Researcher: The target is the YfcL protein of Gammaproteobacteria: MTTFAERADQLSDQLRELEHQAEDGDQLFFCAYLLGLLGLHSAVEGEGADAFDAHFLGALNETMADENMTESDQAAILALWQQVV

The starting antibody Fv, numbered sequentially along each chain, is: VH: QVQLVESGGGVVRPGRSLRLSCAASGFTFSSYIMNWVRQAPGKGLEWVAYINADGSEKYYRDSVKGRFTISRDDSKNTLYLQMNSLRTEDTAVYYCARELGPETKHIGYTLGMAVWGLGTTVTVSS VL: DIVMTQSPLSLSVTPGEPASISCRSSQSLALTLFLSALDWYLQKPGHSPQLLIYLGFGRASGVPDRFSGSGSGTEYTLKISRVEAEDVGVYYCMQSREWPHTFGQGTKLEIK

In silico complex, binder last:
């Protein structure tokens, strides 16, 4: 069973690849945003990739709402998330 | 393969001018924010100037405003720093630096200066 | 201008031991709840600066995982979990929250 730390590392590796290939500076920032939040949540104990992904998505939505991010930016971040899950 | 090479440094008297060049290769120059950073002998790093990808925004540290002009020629993949009315306190190694990734169009953040040249030395003395 | 204050200004570390460098800003550098407009650079003797950490946390490509950045608001820390001989040089923090961008004074790291 994949641990939360292992799942966070898998997702981070995929995001670093997307960051490396990015031709749009907004995508670079959005990758950094997800990478930073994954780093904060990688220390949480737990198992199961699906369980991690659900937990992280909830934290992601809460964080974006707390920052009053535009709907366009939120949609872009969520689309990027869907590419790597 | 990503590379920045500065040139145009030299020894000049106060009040004179120099133009620094930074030749870029290995990346799409026109997409990137560029900076000049300098370091006086035995001193720390000092940010000097910034130009965004399309050249529409330029910023300078106060001590060089009105004397220095940052510019870019995307057809030549070259960044410039025109330095007029040079003073002895402008003596430094000048680095050009590229940000980590292409300029963001929706978020005005900078992403750190990930690529640096080797620097070119400017000495202003009488 | 945002004033960046580093401490210590120099440190001497036995190889294999940890090191910690602090950077304090005169104003908040926060961009998001956890990302900050704060970078860390290393300048090795005789070399150009190299980016270590961006946005307060992110480790630049090719930087060993023994380097980590932390902090928020006005206080930031660079940690090296086990110092190696190749880590010798001067470490700078830099803020990009507002113009002009400003560096700290630098912290010289030496091997005992």
């Amino acid at each position: 069973m994949t641990t939360f730390a292992e799942r966070a590392d898998q997702l981070s590796d995929q995001l670093r690849e997307l960051e490396h290939q990015a031709e749009d500076g907004d995508q670079l920032f959005f990758c950094a945003y997800l990478l930073g939040l994954l780093g904060l949540h990688s220390a949480v104990e737990g198992e199961g990739a699906d369980a991690f992904d659900a937990h992280f998505l909830g934290a992601l939505n809460e964080t974006m709402a707390d920052e009053n991010m535009t709907e366009s930016d939120q949609a872009a971040i969520l689309a990027l998330w869907q590419q790597v899950v | 393969q990503v590379q920045l090479v500065e040139s145009g440094g030299g020894v000049v008297r106060p009040g004179r001018s120099l133009r620094l060049s930074c030749a870029a290769s290995g990346f799409t120059f026109s997409s990137y924010i560029m900076n000049w950073v300098r370091q006086a002998p035995g001193k720390g790093l000092e940010w000097v100037a910034y130009i965004n990808a399309d050249g529409s925004e330029k910023y300078y540290r106060d001590s060089v405003k009105g004397r220095f002009t940052i510019s870019r020629d995307d057809s030549k993949n070259t960044l410039y720093l025109q330095m007029n009315s040079l003073r002895t306190e402008d003596t430094a190694v000048y680095y050009c630096a590229r940000e980590l990734g292409p300029e963001t169009k929706h978020i005005g953040y900078t992403l750190g200066m990930a690529v640096w040249g080797l620097g070119t030395t400017v000495t202003v003395s009488s | 201008d945002i004033v960046m204050t580093q401490s210590p200004l120099s440190l001497s570390v036995t190889p294999g031991e940890p090191a910690s460098i602090s950077c304090r800003s005169s104003q908040s550098l926060a961009l998001t709840l956890f990302l900050s407009a704060l970078d860390w650079y290393l300048q090795k003797p005789g070399h150009s600066p190299q980016l270590l950490i961006y946005l307060g946390f992110g480790r630049a490509s090719g930087v060993p995982d023994r380097f980590s950045g932390s902090g928020s608001g006005t206080e930031y820390t660079l940690k090296i979990s086990r110092v190696e001989a190749e880590d010798v040089g001067v470490y700078y923090c830099m803020q990009s929250r507002e113009w002009p961008h400003t560096f700290g004074q630098g912290t010289k790291l030496e091997i005992k």

Modeller: All structures and outcomes here are computed predictions, untested by experiment.

Researcher: True or false: with heavy G101→L and light T32→P, predicted binding falls below that of the starting design.

Modeller: True, it is predicted to bind less well. Heavy G101, in CDR-H3, grazes target L28, while light T32, in CDR-L1, rests against target Y33 and E67. The variant has no reliable pose. Losing glycine's flexibility or adding a rigid proline could distort either loop, but the effects cannot be separated. The start remains the working design.

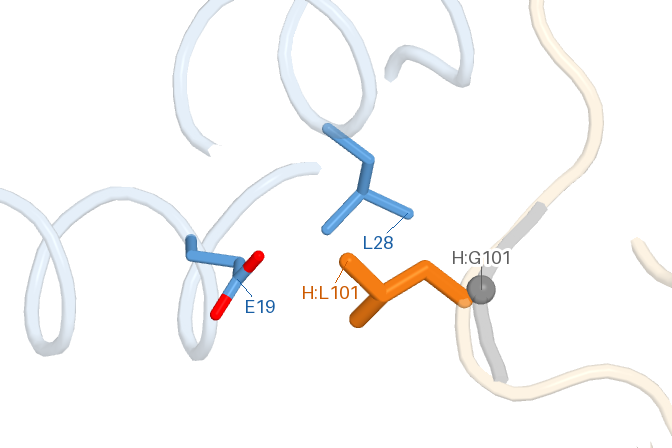
Heavy G101→L is laid onto the earlier pose near target E19 and L28, with the old side chain gray, the new one orange and target residues blue. These views use one predicted model apiece and draw its polar contacts as dashes; the text follows the consensus of the predictions, so the two can differ.

Researcher: Does heavy H106→K with light F57→T hurt or help predicted binding?

Modeller: Neither, so the working design stays. Heavy H106 hydrogen-bonds to target D26, whereas lysine forms salt bridges with target D26 and D73. Meanwhile, heavy I107 loses its backbone hydrogen bond to D26, and the smaller threonine in CDR-L2 hardly reaches target G36, where phenylalanine sits snugly. Gains and losses may cancel.

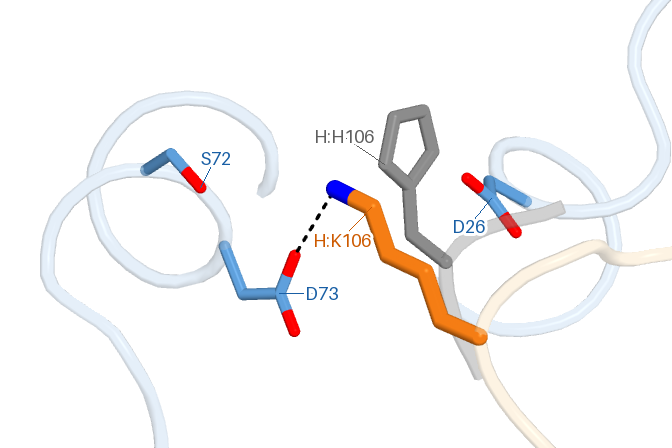
Heavy H106→K is shown with target D26, S72 and D73.

Researcher: Is it true that heavy G101→F with light T32→R would leave binding unaffected?

Modeller: No, predicted binding drops, and neither is kept. The variant cannot be placed with confidence, so the fate of the contacts with target L28, Y33 and E67 is unknown. These two binder positions have now fared poorly together twice, suggesting that at least one prefers its small original residue.

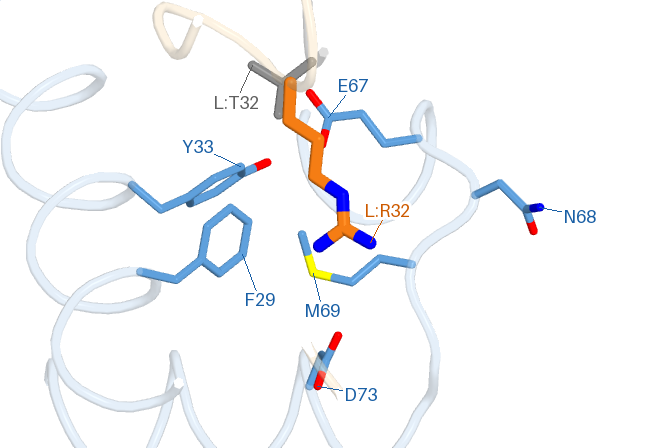
Light T32→R is shown with target F29, Y33, E67 and their neighbours.

Researcher: Suppose light F34→V and light Y54→S are present. Is this a poorer binder?

Modeller: No, it is predicted to be a better one, and it becomes the working design. Valine keeps phenylalanine's contacts with target Y33, G36 and L37 but gives up L40 and T63. In the framework, serine loses tyrosine's hydrogen bond to target E19. Light L33 gains contact with target D66, and heavy I107 loses its backbone bond to target D26. These contacts do not readily explain the gain, though less bulk may let the light chain settle more comfortably.

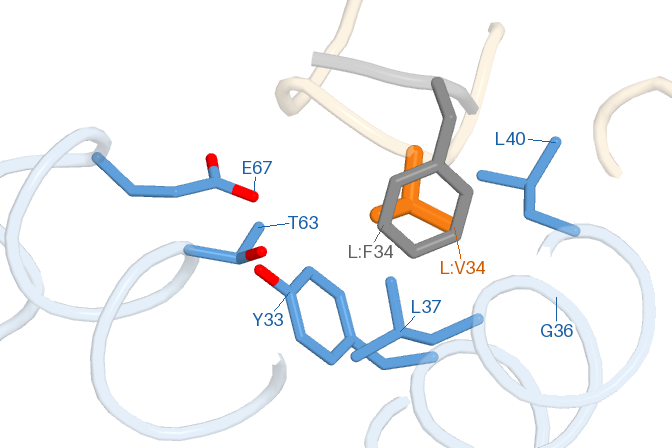
Light F34→V is shown with target Y33, G36, L37, L40, T63 and E67.

Researcher: Is binding better after heavy T104→K, or not?

Modeller: Not better. It is predicted to be far worse, so threonine stays. Heavy T104 lies against target G25 and D26 and hydrogen-bonds to D26. Lysine might seem suited to that acidic neighbour, yet it yields no dependable pose. A short polar side chain probably fits here in a way a long charged one cannot.

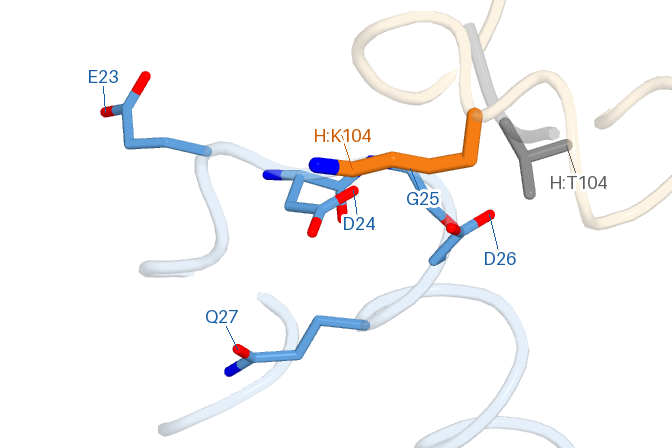
Heavy T104→K is laid onto the earlier pose beside target E23 through Q27.

Researcher: Should heavy T104→R and light L33→Y go into the affinity-maturation round?

Modeller: No, together they severely undermine predicted binding, and no trustworthy pose emerges. Arginine may repeat lysine's problem near target D26. Light L33 normally touches target T63, D66 and E67, with a backbone hydrogen bond to E67, and a tyrosine ring could crowd that spot. Its share of the loss is unknown.

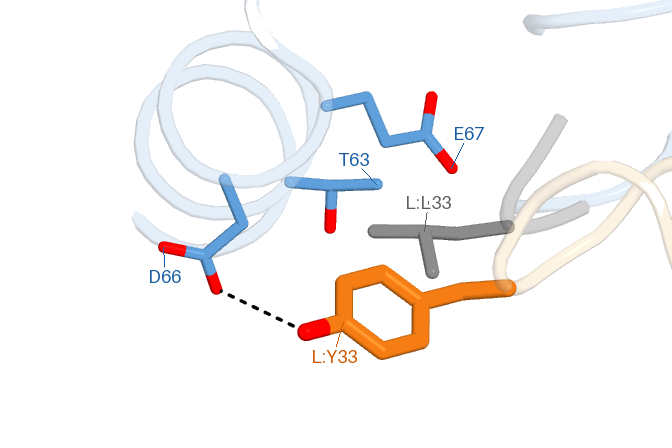
Light L33→Y is shown with target T63, D66 and E67.

Researcher: True or false: with heavy E103→R and light L35→Y, the binder no longer matches the working design.

Modeller: True, it is expected to bind far less well, and both are dropped. Heavy E103 has no stable target contact, while light L35 nestles against target F29, A32 and Y33. Tyrosine may be too large for that hydrophobic patch, but with no credible pose, the charge reversal in CDR-H3 could equally be responsible.

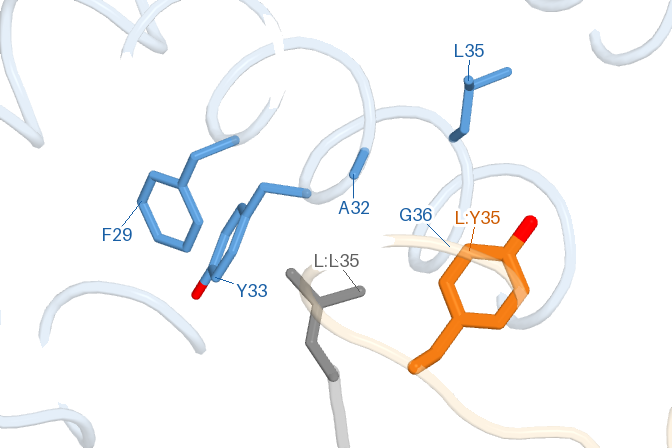
Light L35→Y is shown with target F29, A32, Y33, L35 and G36.

Researcher: Say whether heavy Y109→V hurts or helps.

Modeller: It helps predicted binding greatly and joins the working design. Both side chains lean on target F29, and heavy T104 loses its hydrogen bond to target D26, so the contacts leave the gain unexplained. A compact, branched residue may suit this conformation of CDR-H3.

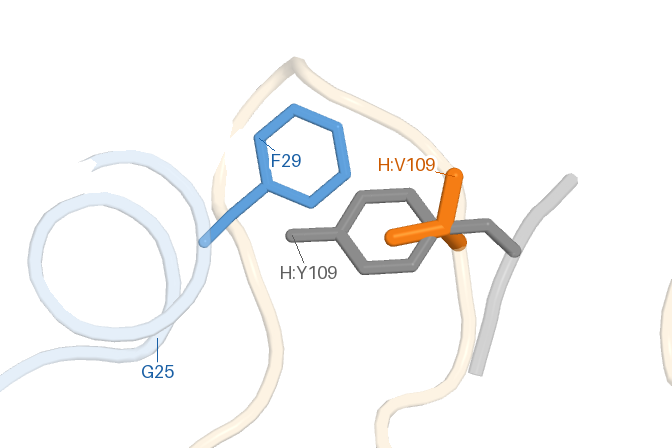
Heavy Y109→V is shown with target G25 and F29.

Researcher: Would heavy L111→Y with light L33→I leave binding unaffected?

Modeller: No, modelled binding drops sharply, so both leucines stay. Tyrosine retains contact with target L28 and F29 and adds a hydrogen bond to the backbone of target G25. Isoleucine keeps the same partners as light L33. Elsewhere, light V34 and F57 gain target L40 but lose target G36 and L35 respectively, and light T32 leaves target Y33. That suggests an unfavorable shift along the helix, which either substitution could cause.

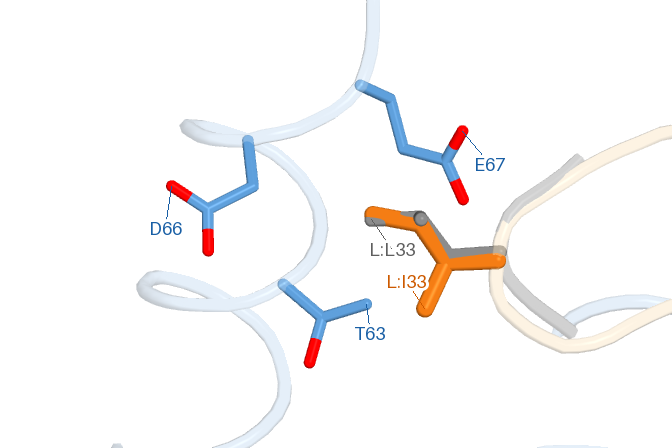
Light L33→I is shown with target T63, D66 and E67.

Researcher: Suppose light L33→R is present alone. Does the binder become poorer?

Modeller: Yes, far poorer in the prediction, and it is set aside. Arginine keeps the contacts with target T63 and E67, including the backbone bond, and forms a salt bridge with target D66. Light V34 also gains target L40. Leucine's shape and hydrophobicity seem to matter more than a charge pair, which must compete with water.

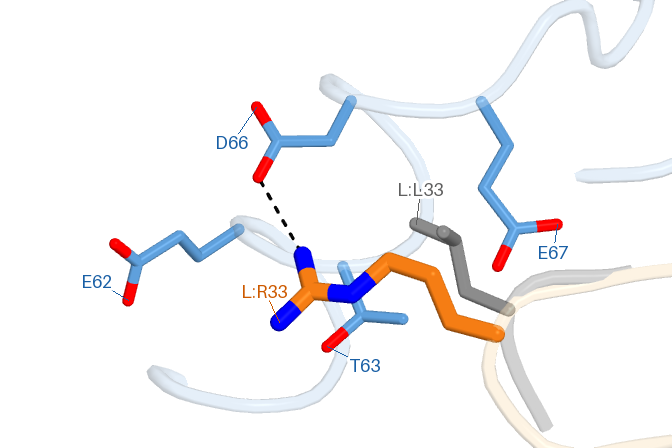
Light L33→R is shown with target E62, T63, D66 and E67.

Researcher: Is binding better after heavy V109→L and light L55→M, or not?

Modeller: It is computed to be much worse, so the working design is unchanged. Leucine still meets target F29, but methionine in CDR-L2 loses the contact light L55 makes with that ring. Heavy T104 and H106 gain hydrogen bonds to target D26 without rescuing the variant. Poorer packing around F29 is a plausible cause, though neither substitution is isolated.

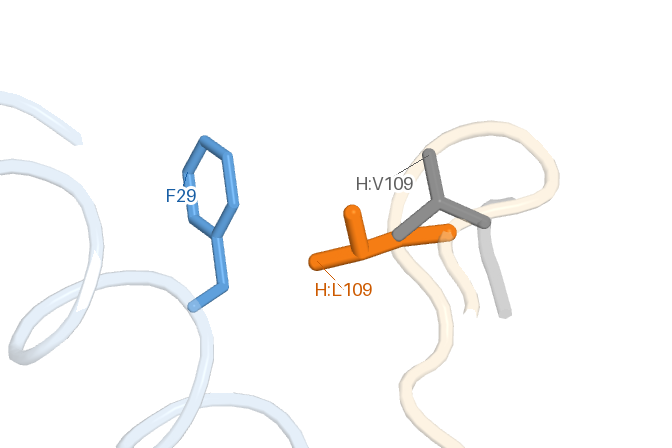
Heavy V109→L is shown with target F29.

Researcher: Should heavy P102→K and heavy V109→Y go into the maturation round?

Modeller: Yes, the pair boosts predicted binding and is carried forward. Proline simply rests against target E23 and D24. Lysine forms a salt bridge with E23, and its backbone hydrogen-bonds to the backbones of target E23 and G25. Heavy Y109 still touches target F29, heavy L111 gains target G25, and heavy K105 loses its backbone bond to target D26.

Restoring tyrosine makes this the earlier working design with only lysine added, which points to heavy K102 as the source of the gain. It probably benefits from both its charge and the backbone NH that proline lacks.

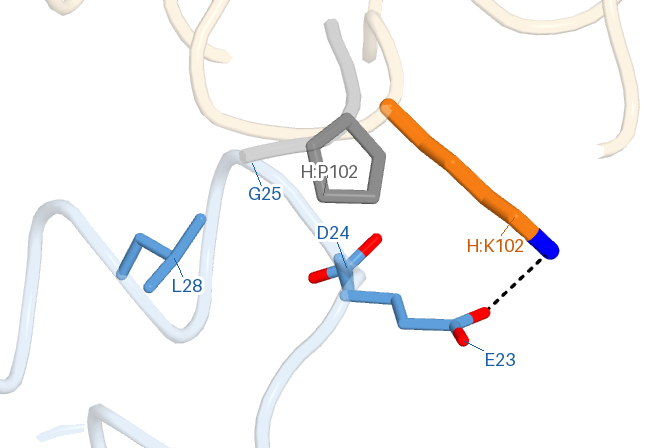
Heavy P102→K is shown with target E23, D24, G25 and L28.

Researcher: True or false: with heavy Y109→W and light T32→R, binding falls short of the working design.

Modeller: True, by a wide predicted margin, and neither is adopted. Both original residues touch target F29, and light T32 also meets target Y33. No reliable pose remains, perhaps because larger side chains crowd those rings. Every variant replacing light T32 has lost ground, but always alongside another substitution.

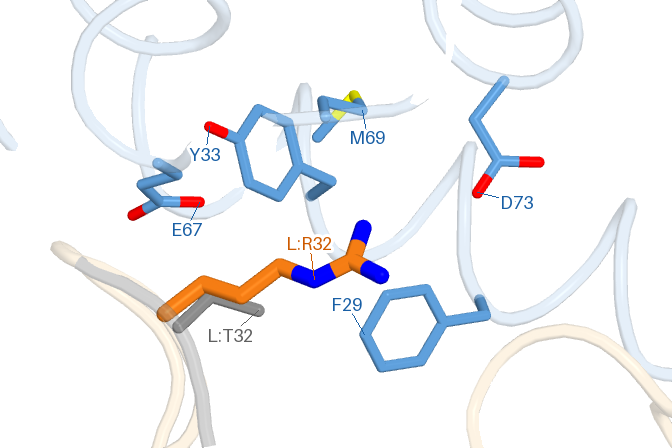
Light T32→R is shown with target F29, Y33, E67, M69 and D73.

Researcher: Does light G58→M hurt or help?

Modeller: It helps predicted binding and enters the working design. Glycine at this CDR-L2 position makes no lasting contact, whereas methionine reaches target E19, A32 and L35. Its flexible, nonpolar side chain appears to fill unused space, outweighing the packing that light L33 loses against target D66 and E67.

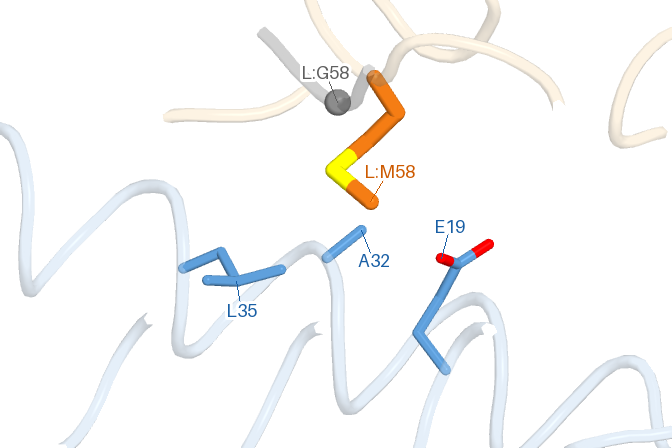
Light G58→M is shown with target E19, A32 and L35.

Researcher: Is it true that heavy I107→D would leave binding unaffected?

Modeller: Yes, predicted binding is essentially unaffected, and isoleucine stays. Heavy I107 touches target D26, F29 and F30 and again has its backbone bond to D26. Aspartate holds none of these, and heavy L111 loses target F29. The contacts do not explain why this costs so little.

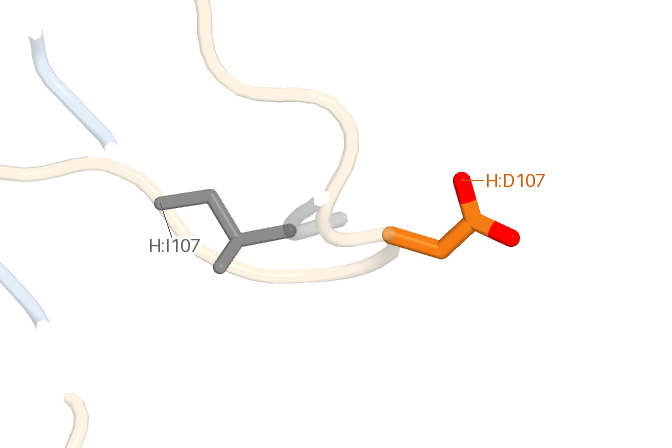
Heavy I107→D is shown with the old binder laid onto the new pose.

Researcher: Suppose heavy H106→E is present. Would that make a poorer binder?

Modeller: No, it is predicted to be about as good, and histidine is retained. Glutamate still lies against target D26, although it brings a like charge close to target D73. The lysine variant also changes little, so this position seems tolerant of either charge.

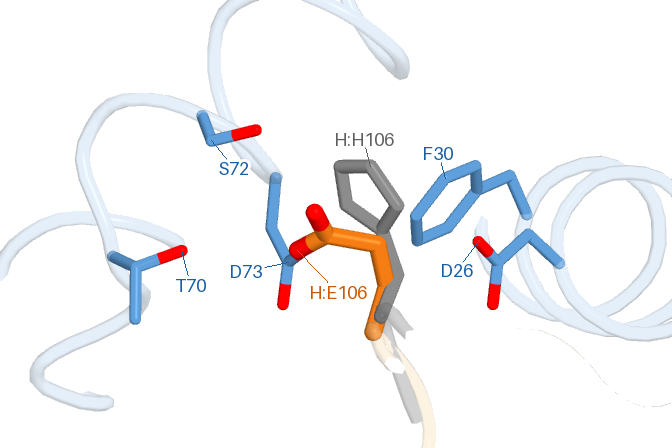
Heavy H106→E is shown with target D26, F30, T70, S72 and D73.

Researcher: Which design ranks best overall?

Modeller: The one carrying heavy P102→K with light F34→V, Y54→S and G58→M. It has a confidently modelled interface and is predicted to bind far better than the start: VH: QVQLVESGGGVVRPGRSLRLSCAASGFTFSSYIMNWVRQAPGKGLEWVAYINADGSEKYYRDSVKGRFTISRDDSKNTLYLQMNSLRTEDTAVYYCARELGKETKHIGYTLGMAVWGLGTTVTVSS VL: DIVMTQSPLSLSVTPGEPASISCRSSQSLALTLVLSALDWYLQKPGHSPQLLISLGFMRASGVPDRFSGSGSGTEYTLKISRVEAEDVGVYYCMQSREWPHTFGQGTKLEIK

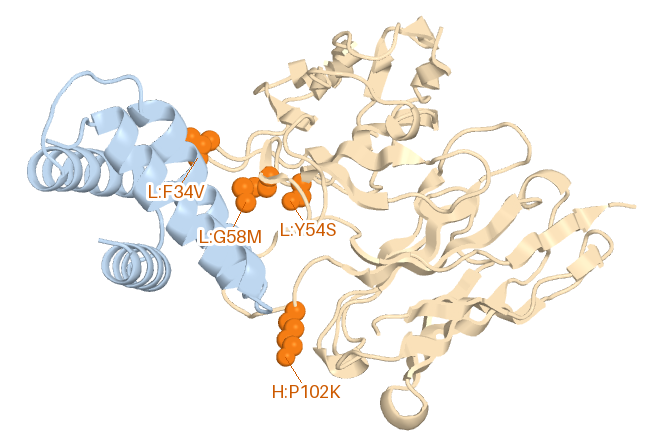
The final complex shows the target in pale blue and the binder in pale orange, with side chains that differ from the start as orange spheres.

Researcher: What does this target want from a binder?

Modeller: Along target E23 to D26, the predictions favor lysine at heavy 102, pairing through both charge and backbone, and a short polar threonine at heavy 104. Along the target helix from L28 to L37, they favor close, largely hydrophobic packing from heavy L111 and light T32, V34, L35, L55, F57 and M58, although only M58 among these is tested alone. Light 33 prefers leucine beside target T63 and E67. At heavy 109, against target F29, tyrosine serves, but valine does much better with heavy P102 and is untested with K102. Heavy 106 and 107 appear forgiving.

The predictions argue against long basic residues at heavy 104 and light 33, despite the acidic target residues nearby. More tentatively, they discourage added bulk around target F29 and Y33. An extra salt bridge or hydrogen bond seems to help only where the residue also fits.